Q: The target is CheY, the chemotaxis protein, or a CheY-like receiver domain, from Sphingomonadaceae: MKNLSSTLSVWPSQQPRPAILVVEDQIIIATAMHDSLIELGADVVGPCLTLQSALGVAASAKIDAAVLDVWLNGELSYPVADLLVQRRIPFLFTSSVNVDREPPQFHHFPRLLKPFSDEELRSALSALWTPPRTVPPTAPFAA

The starting design is a 72-residue minibinder: SKSMEELVDELIASFSSPILKSALRRAFEKYRNGEPIDENDEKEKRMMELLNSPKFEEDVKRYVAMYRAKQQ

Predicted structure:
Amino acid sequence: MKNLSSTLSVWPSQQPRPAILVVEDQIIIATAMHDSLIELGADVVGPCLTLQSALGVAASAKIDAAVLDVWLNGELSYPVADLLVQRRIPFLFTSSVNVDREPPQFHHFPRLLKPFSDEELRSALSALWTPPRTVPPTAPFAA
Amino acid sequence: SKSMEELVDELIASFSSPILKSALRRAFEKYRNGEPIDENDEKEKRMMELLNSPKFEEDVKRYVAMYRAKQQ
């Protein structure tokens, strides 16, 4: 079998083991994501199961990218997204439903609908570091 | 209401990863026997956290439902 993993690397060479923050209140999903990210060659920050812990971690921890659930125990995670934007950390949202009432500043962030496969997660994370093919130069990364 | 063993069996069936299946089986055996987990086994630790979660049944049902919907 050919070395497909070497031609499909999702990580920049200067970040051989990126630190990925996982914010997810459902522990089974968080555990499955943790395993997937380790298999993809990442280090995992968290998983953070609550808004409060995610706020603390997002404010100060070394994070190269994040996977952020829109809803955490009945609370919206947008305050965490604000911190990630302030720190220029790329991230994607996850959610169980299509979110029609997202604040306008988050409309252009990548989003992954649950349930998603390991390959869908890998592809979405790869897109965070891969320059868009036709995006204007002033487009904000991850947003 | 489903027993803990039934919930664990359904969850195992929903995982695609043999590594996660094995970790959950090891953690559940220790959970049932009141034994400590292997602190150096991160997957077993997380499975024990799951088993001790007050939302375990609810979370299993949600995960299994999502997995089955994705299957087709």
């Amino acid at each position: 079998m050919k070395n497909l993993s070497s031609t499909l690397s999702v990580w920049p060479s200067q970040q051989p083991r990126p630190a990925i923050l996982v914010v997810e209140d459902q522990i089974i999903i968080a555990t499955a994501m943790h395993d997937s990210l380790i298999e993809l060659g990442a280090d995992v920050v968290g998983p953070c199961l609550t808004l409060q812990s995610a706020l603390g971690v997002a404010a100060s921890a070394k994070i190269d990218a994040a996977v952020l659930d829109v809803w955490l125990n009945g609370e919206l995670s947008y305050p965490v997204a604000d911190l990630l934007v302030q720190r220029r950390i790329p991230f994607l949202f996850t959610s169980s439903v299509n979110v029609d009432r997202e604040p306008p500043q988050f409309h252009h962030f990548p989003r992954l609908l649950k349930p998603f496969s390991d390959e869908e997660l890998r592809s979405a994370l790869s897109a965070l570091w891969t320059p868009p093919r036709t995006v204007p130069p002033t487009a904000p990364f991850a947003a | 209401s489903k027993s803990m063993e039934e919930l664990v069996d359904e969850l195992i069936a929903s995982f695609s990863s043999p590594i996660l299946k094995s970790a959950l089986r090891r953690a559940f055996e220790k959970y049932r026997n009141g034994e400590p987990i292997d602190e150096n086994d991160e997957k077993e630790k997380r499975m024990m956290e799951l088993l001790n979660s007050p939302k375990f049944e609810e979370d299993v049902k949600r995960y299994v439902a999502m997995y089955r919907a994705k299957q087709q």

Where do they meet?

A: The site centres on a target helix carrying hydrophobic Ile27, Ile28 and Ile29, followed by Thr31, His34 and Asp35. Beside it lies the target loop around Pro115. Every structure and outcome here is a prediction, and none rests on a binding measurement. Each mutant is compared with the template, meaning the best design so far.

Q: What does Ala23 to Pro do, in the binder's second helix?

A: It underperforms in silico. Ala23 has no lasting contact with the target, yet with proline the binder cannot be placed reliably. Proline lacks a backbone amide hydrogen and probably disrupts the helix.

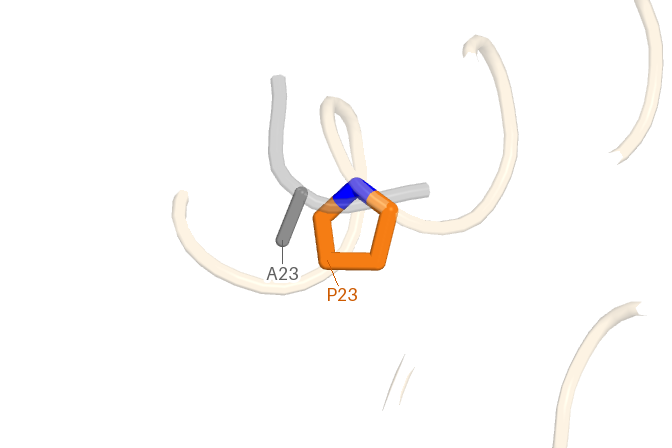
Ala23 to Pro, with no target residue near enough to draw; close-ups show the old side chain in gray, the new in orange and target residues in blue. Throughout, dashed lines are the polar contacts of just the one model drawn; only those that persist from model to model count as bonds in the text.

Q: And Lys43 to Leu, in the third helix?

A: The modelled interaction gets weaker. Lys43 forms a salt bridge with target Asp35, which uncharged leucine cannot do, and the mutant's position is uncertain. Losing that charge pair may be the cause.

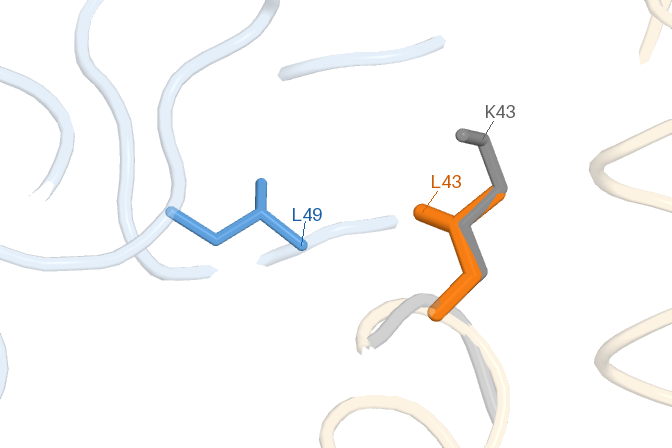
Lys43 to Leu with target Leu49, the old binder overlaid on the new pose.

Q: What about Glu49 to Phe, in the same helix?

A: The prediction is essentially unchanged, so the template stays. Glutamate only grazes target Ile27, while phenylalanine rests against it, and binder Arg62 gains a hydrogen bond to target Gln26. Extra contact alone need not improve a design.

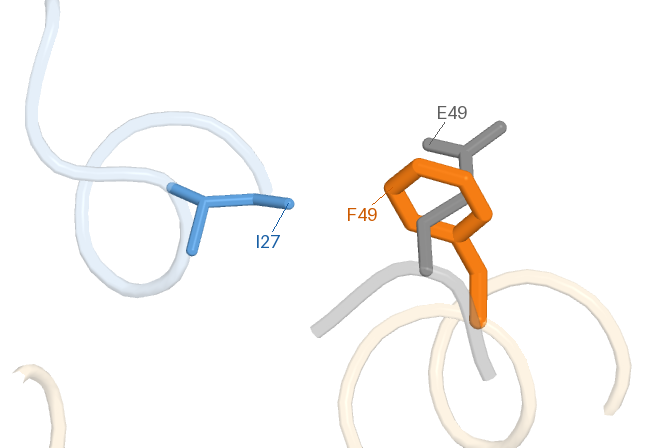
Glu49 to Phe beside target Ile27.

Q: Suppose Leu50 to Val, in the third helix, comes with Asp59 to Gln, in the fourth?

A: The pair outperforms the template in silico, and both replacements are carried forward. Valine keeps leucine's contacts with target Ile27 and Ile28 and adds Thr31. Where aspartate hardly reaches target Ile28, glutamine lies against it and Gln26, and hydrogen bonds to the backbone of Ile27. A longer, neutral side chain plausibly suits this hydrophobic patch, but the credit cannot be divided between the two.

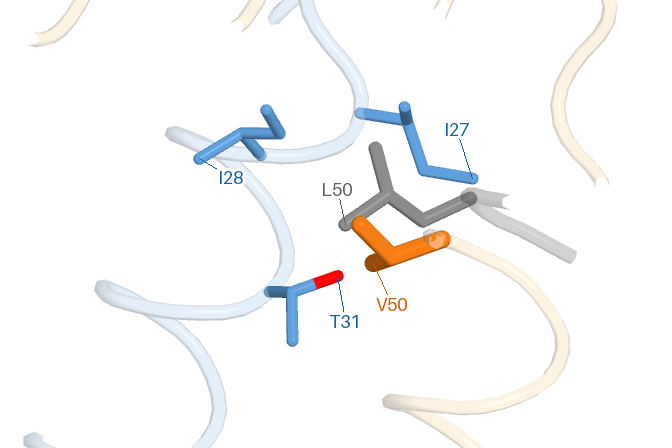
Leu50 to Val with target Ile27, Ile28 and Thr31.

Q: How does Lys70 to Arg fare, near the end of the fourth helix?

A: It weakens the modelled interaction. Lysine touches target Pro115, and arginine adds Ser117. Elsewhere, binder Arg46 gains contact with target Pro47, but binder Phe15 leaves target Ile28. That hydrophobic loss may outweigh the gains.

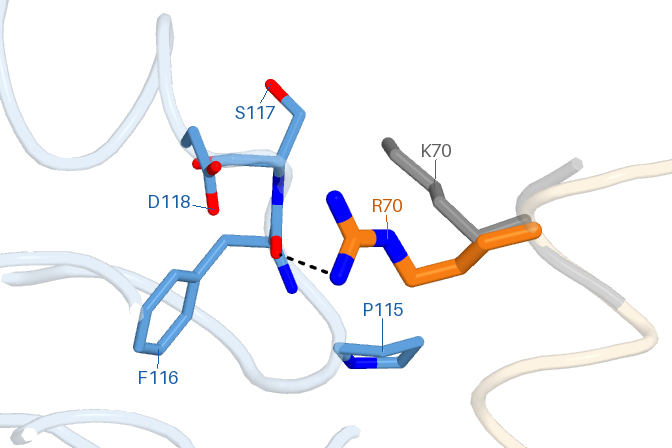
Lys70 to Arg, overlaid, with target Pro115, Phe116, Ser117 and Asp118.

Q: What of Phe15 to Ile, in the loop after the first helix, together with Ile19 to His, in the second?

A: This mutant underperforms in silico. Phenylalanine's contact with target Ile28 disappears with the smaller isoleucine. Ile19 skims target Asp35 and Glu39, histidine only the latter, while binder Arg46 gains a hydrogen bond to the backbone of target Gly46. Losing the ring could matter, though neither replacement is tested alone.

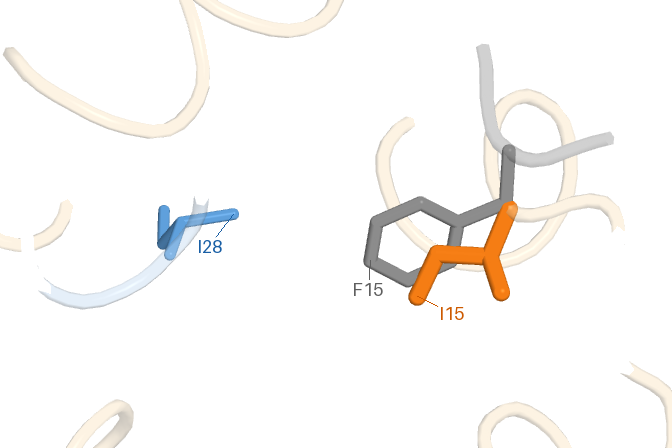
Phe15 to Ile with target Ile28.

Q: And Leu20 to Glu, in the second helix?

A: The modelled interaction gets much weaker. Leucine sits against target Ala32 and Asp35, and with glutamate no dependable arrangement emerges. A partly buried negative charge next to an aspartate is likely to be costly.

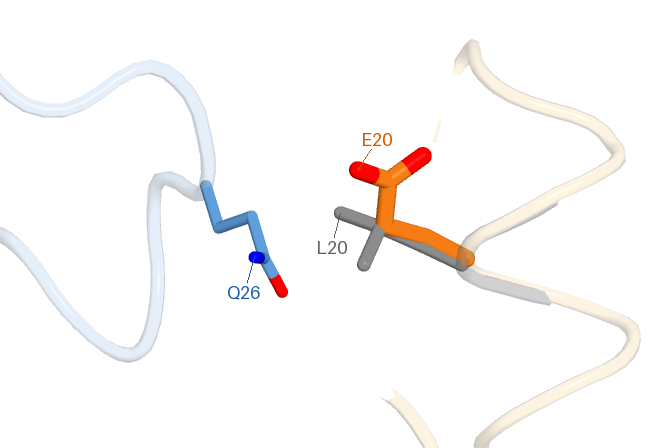
Leu20 to Glu, overlaid, with target Gln26.

Q: What happens with Gln59 to Val?

A: It underperforms by a wide margin in silico. Glutamine touches target Gln26 and Ile28 and hydrogen bonds to the Ile27 backbone, whereas the valine mutant has no clear placement. Valine is shorter, has no side-chain hydrogen bonding and is less suited to helices, any of which could contribute.

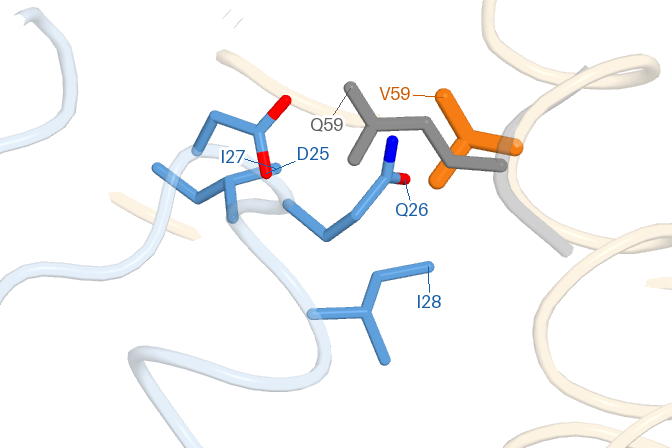
Gln59 to Val with target Asp25, Gln26, Ile27 and Ile28.

Q: How about Tyr63 to Ser, a turn further along the fourth helix?

A: The modelled interaction weakens sharply. Tyrosine covers target Ile28 and Ile29, and without it the docking becomes unreliable. Small, polar serine presumably cannot shield those hydrophobic side chains as a ring does.

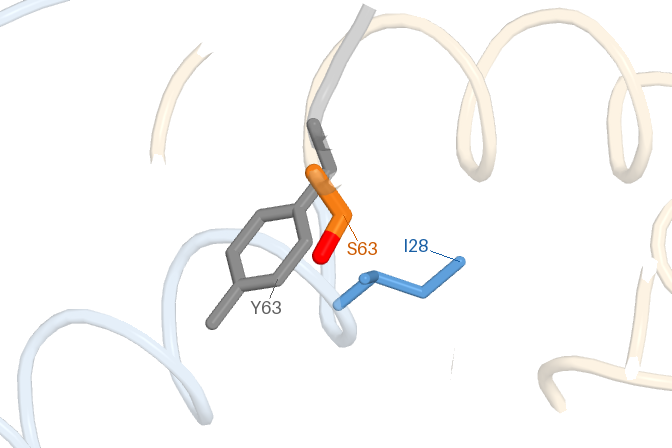
Tyr63 to Ser, overlaid, with target Ile28.

Q: And Met66 to Ser, another turn along?

A: The modelled interaction gets stronger, and this becomes the template. Methionine touches target Ile29, Lys114 and Pro115, while serine keeps only Pro115. Contacts shift elsewhere too: binder Phe15 moves from target Ile28 to Thr31 and Asp35, and the backbone of binder Ser16 hydrogen bonds to that aspartate. Binder Lys43 loses its salt bridge, and binder Val50 leaves target Ile28. A small residue may let the binder settle into a better overall fit.

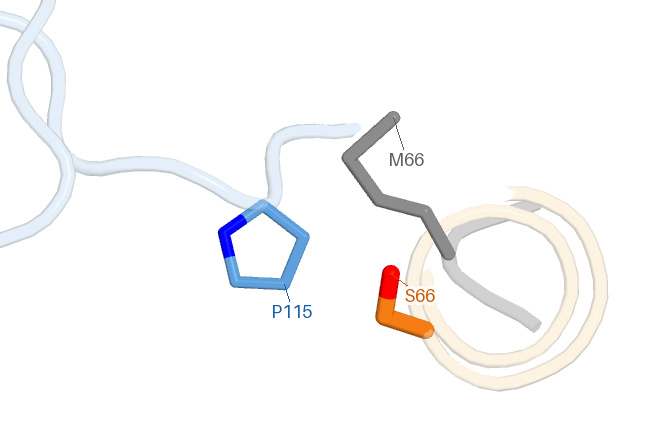
Met66 to Ser, overlaid, with target Pro115.

Q: What does Lys43 to Arg do on this template?

A: In silico, it underperforms. Lysine now only brushes target Ile38, and arginine restores the salt bridge to target Asp35. Binder Ser17 also hydrogen bonds to that aspartate, and binder Leu20 meets target Ala32. However, binder Phe15 returns from target Thr31 and Asp35 to Ile28, and binder Ser16 loses its backbone hydrogen bond. The bridge seems to come at the expense of a better loop arrangement.

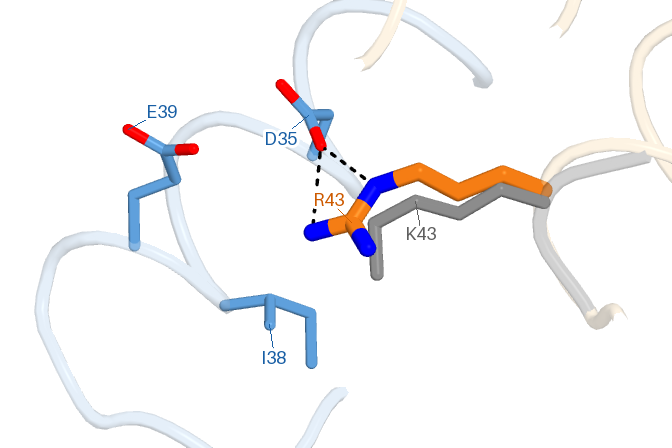
Lys43 to Arg, overlaid, with target Asp35, Ile38 and Glu39.

Q: And Leu20 to Ile?

A: It far outperforms the template in silico and takes its place. Both side chains lie against target His34, Asp35 and Ile38. The gains are elsewhere: binder Phe15, Ser17 and Arg46 now reach target Ala32, Ile38 and Ile27, respectively. Isoleucine stays hydrophobic but branches closer to the backbone, which may seat the surrounding residues more snugly.

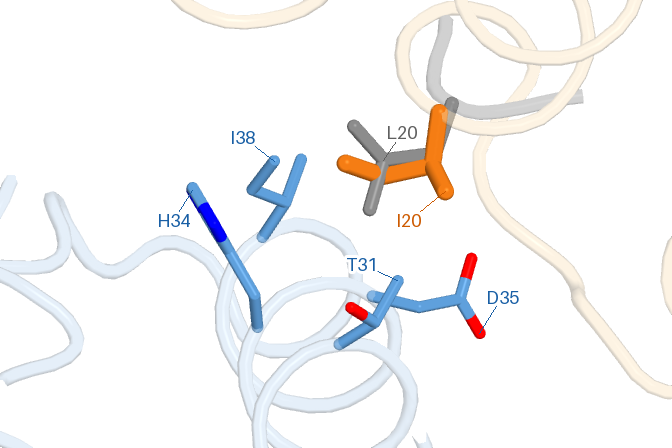
Leu20 to Ile with target Thr31, His34, Asp35 and Ile38.

Q: How does Ala23 to Pro behave with Ile20 in place?

A: The modelled interaction is far weaker. Alanine still makes no stable target contact, and proline again leaves the binder's placement in doubt, consistent with damage to the second helix.

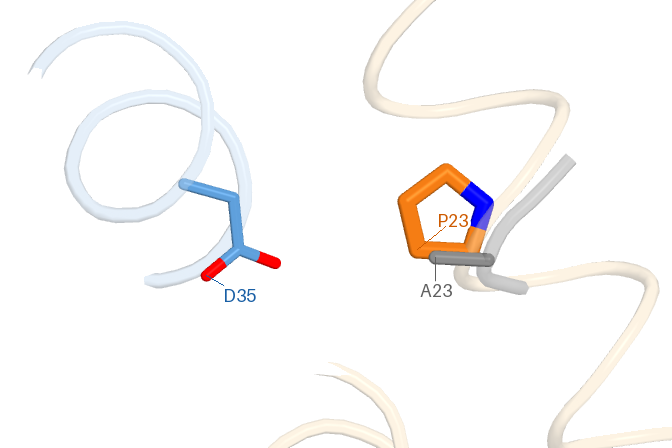
Ala23 to Pro, overlaid, with target Asp35.

Q: What about Lys21 to Asp, also in that helix?

A: It underperforms heavily in silico. Neither residue contacts the target consistently, yet the binder docks differently. Direct contacts do not explain this, though the reversed charge or aspartate's low helix propensity might disturb the binder itself.

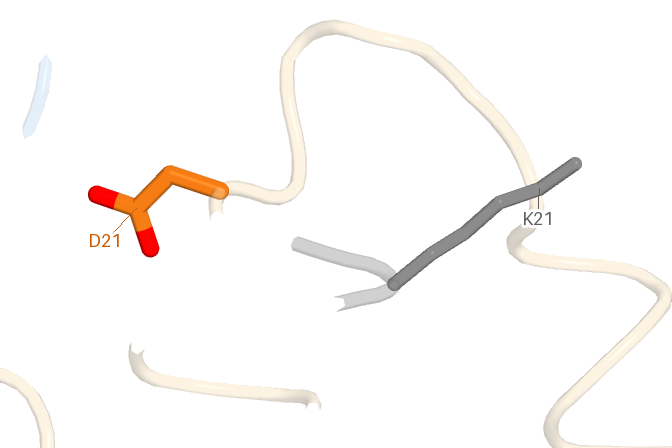
Lys21 to Asp, overlaid, with no target residue near enough to draw.

Q: And Ser66 to Gln?

A: The result is a much weaker modelled interaction. Both residues touch target Pro115, but binder Ser17 loses target Asp35 and Ile38, and binder Arg46 loses target Ile27. Since methionine also trails serine, a long side chain here probably hinders the fit elsewhere.

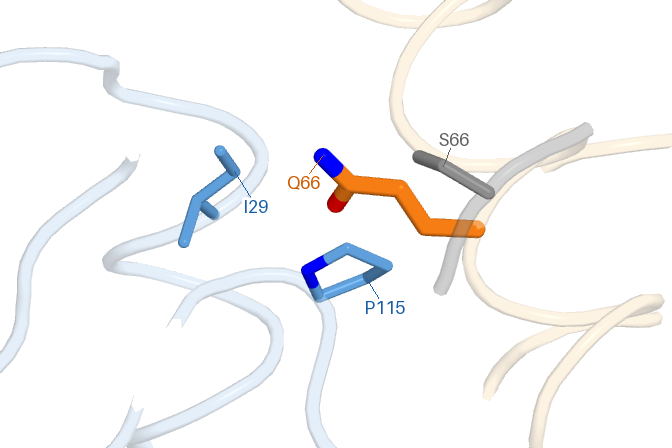
Ser66 to Gln with target Ile29 and Pro115.

Q: What if Val50 to Leu is combined with Lys70 to Arg?

A: The mutant is about level with the template in silico, and neither replacement is kept. Leucine adds target Ile28 to valine's contact with Ile27. Arginine does what lysine now does, touching target Pro115, Phe116 and Ser117, hydrogen bonding to the Pro115 backbone and pairing with Glu120. Binder Glu49 gains target Ile27, but binder Arg46 loses target Leu49, and binder Phe56 and Gln59 lose target Ile28. Gains and losses may cancel.

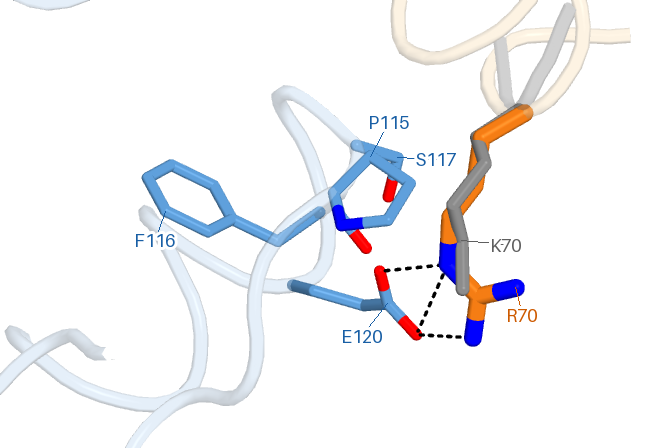
Lys70 to Arg with target Pro115, Phe116, Ser117 and Glu120.

Q: How does Glu49 to Lys turn out?

A: The modelled interaction gets weaker. Either side chain only grazes target Ile27, but binder Arg46 loses its contact with target Leu49. A new positive charge one turn away might displace that arginine.

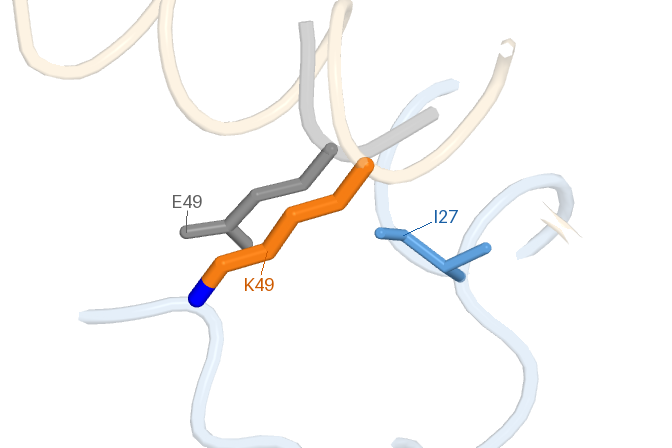
Glu49 to Lys beside target Ile27.

Q: And Arg46 to Ile, in the third helix?

A: It greatly underperforms in silico. Arginine lies along target Ile27 and Leu49 and hydrogen bonds to the backbone of target Pro47. With isoleucine there is no convincing placement, probably because it lacks both the reach and the polar tip.

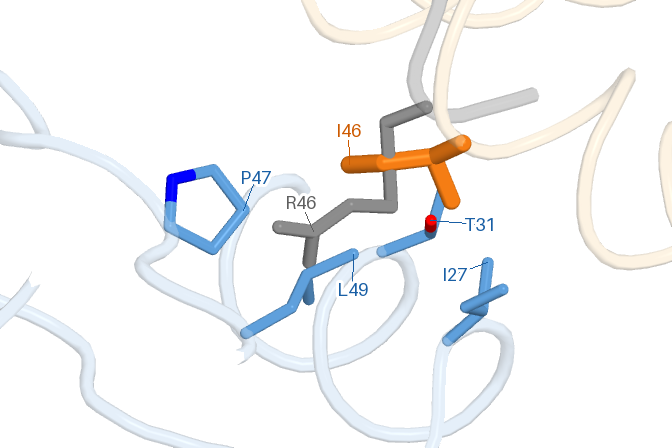
Arg46 to Ile, overlaid, with target Ile27, Thr31, Pro47 and Leu49.

Q: Which design comes out best overall?

A: The one combining Leu20 to Ile, Leu50 to Val, Asp59 to Gln and Met66 to Ser. It far outperforms the starting design in silico, and its interface is predicted with confidence. Its sequence is: SKSMEELVDELIASFSSPIIKSALRRAFEKYRNGEPIDENDEKEKRMMEVLNSPKFEEQVKRYVASYRAKQQ

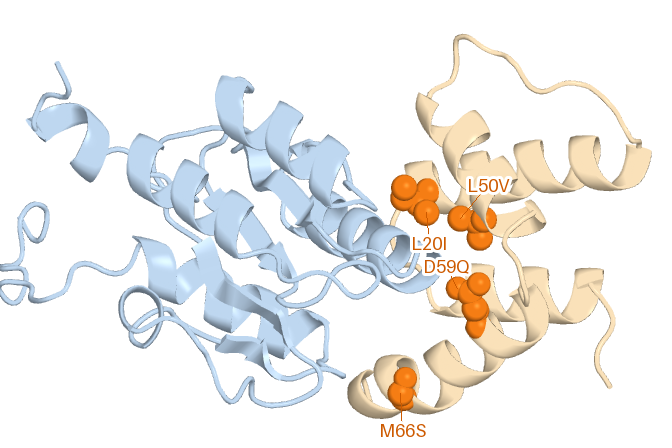
The whole final complex, with the target pale blue, the binder pale orange and side chains that differ from the start as orange spheres.

Q: So what does this target want from a binder?

A: The predictions favor hydrophobic cover for the target's isoleucine patch: binder Val50 on Ile27, binder Phe56, Gln59, Val60 and Tyr63 around Ile28, and binder Tyr67 on Ile29. Among the residues tried, they prefer an aromatic ring at binder position 63, glutamine at 59, and arginine at 46, long enough both to pack and to bond to the target backbone.

Around target Asp35 and Ile38, they favor isoleucine at binder position 20, with Phe15 packed nearby and the backbone of binder Ser16 and Ser17 hydrogen bonding to the aspartate. By the target's Pro115 loop, they favor a small serine at binder position 66, with binder Lys70 pairing with target Glu120 and binder Gln71 hydrogen bonding to target Asp118.

On the binder, they disfavor proline at 23, acidic residues at 20 or 21, lysine at 49, leucine or arginine at 43, and long side chains at 66. An added contact or salt bridge is best judged by what happens to the rest of the modelled interface.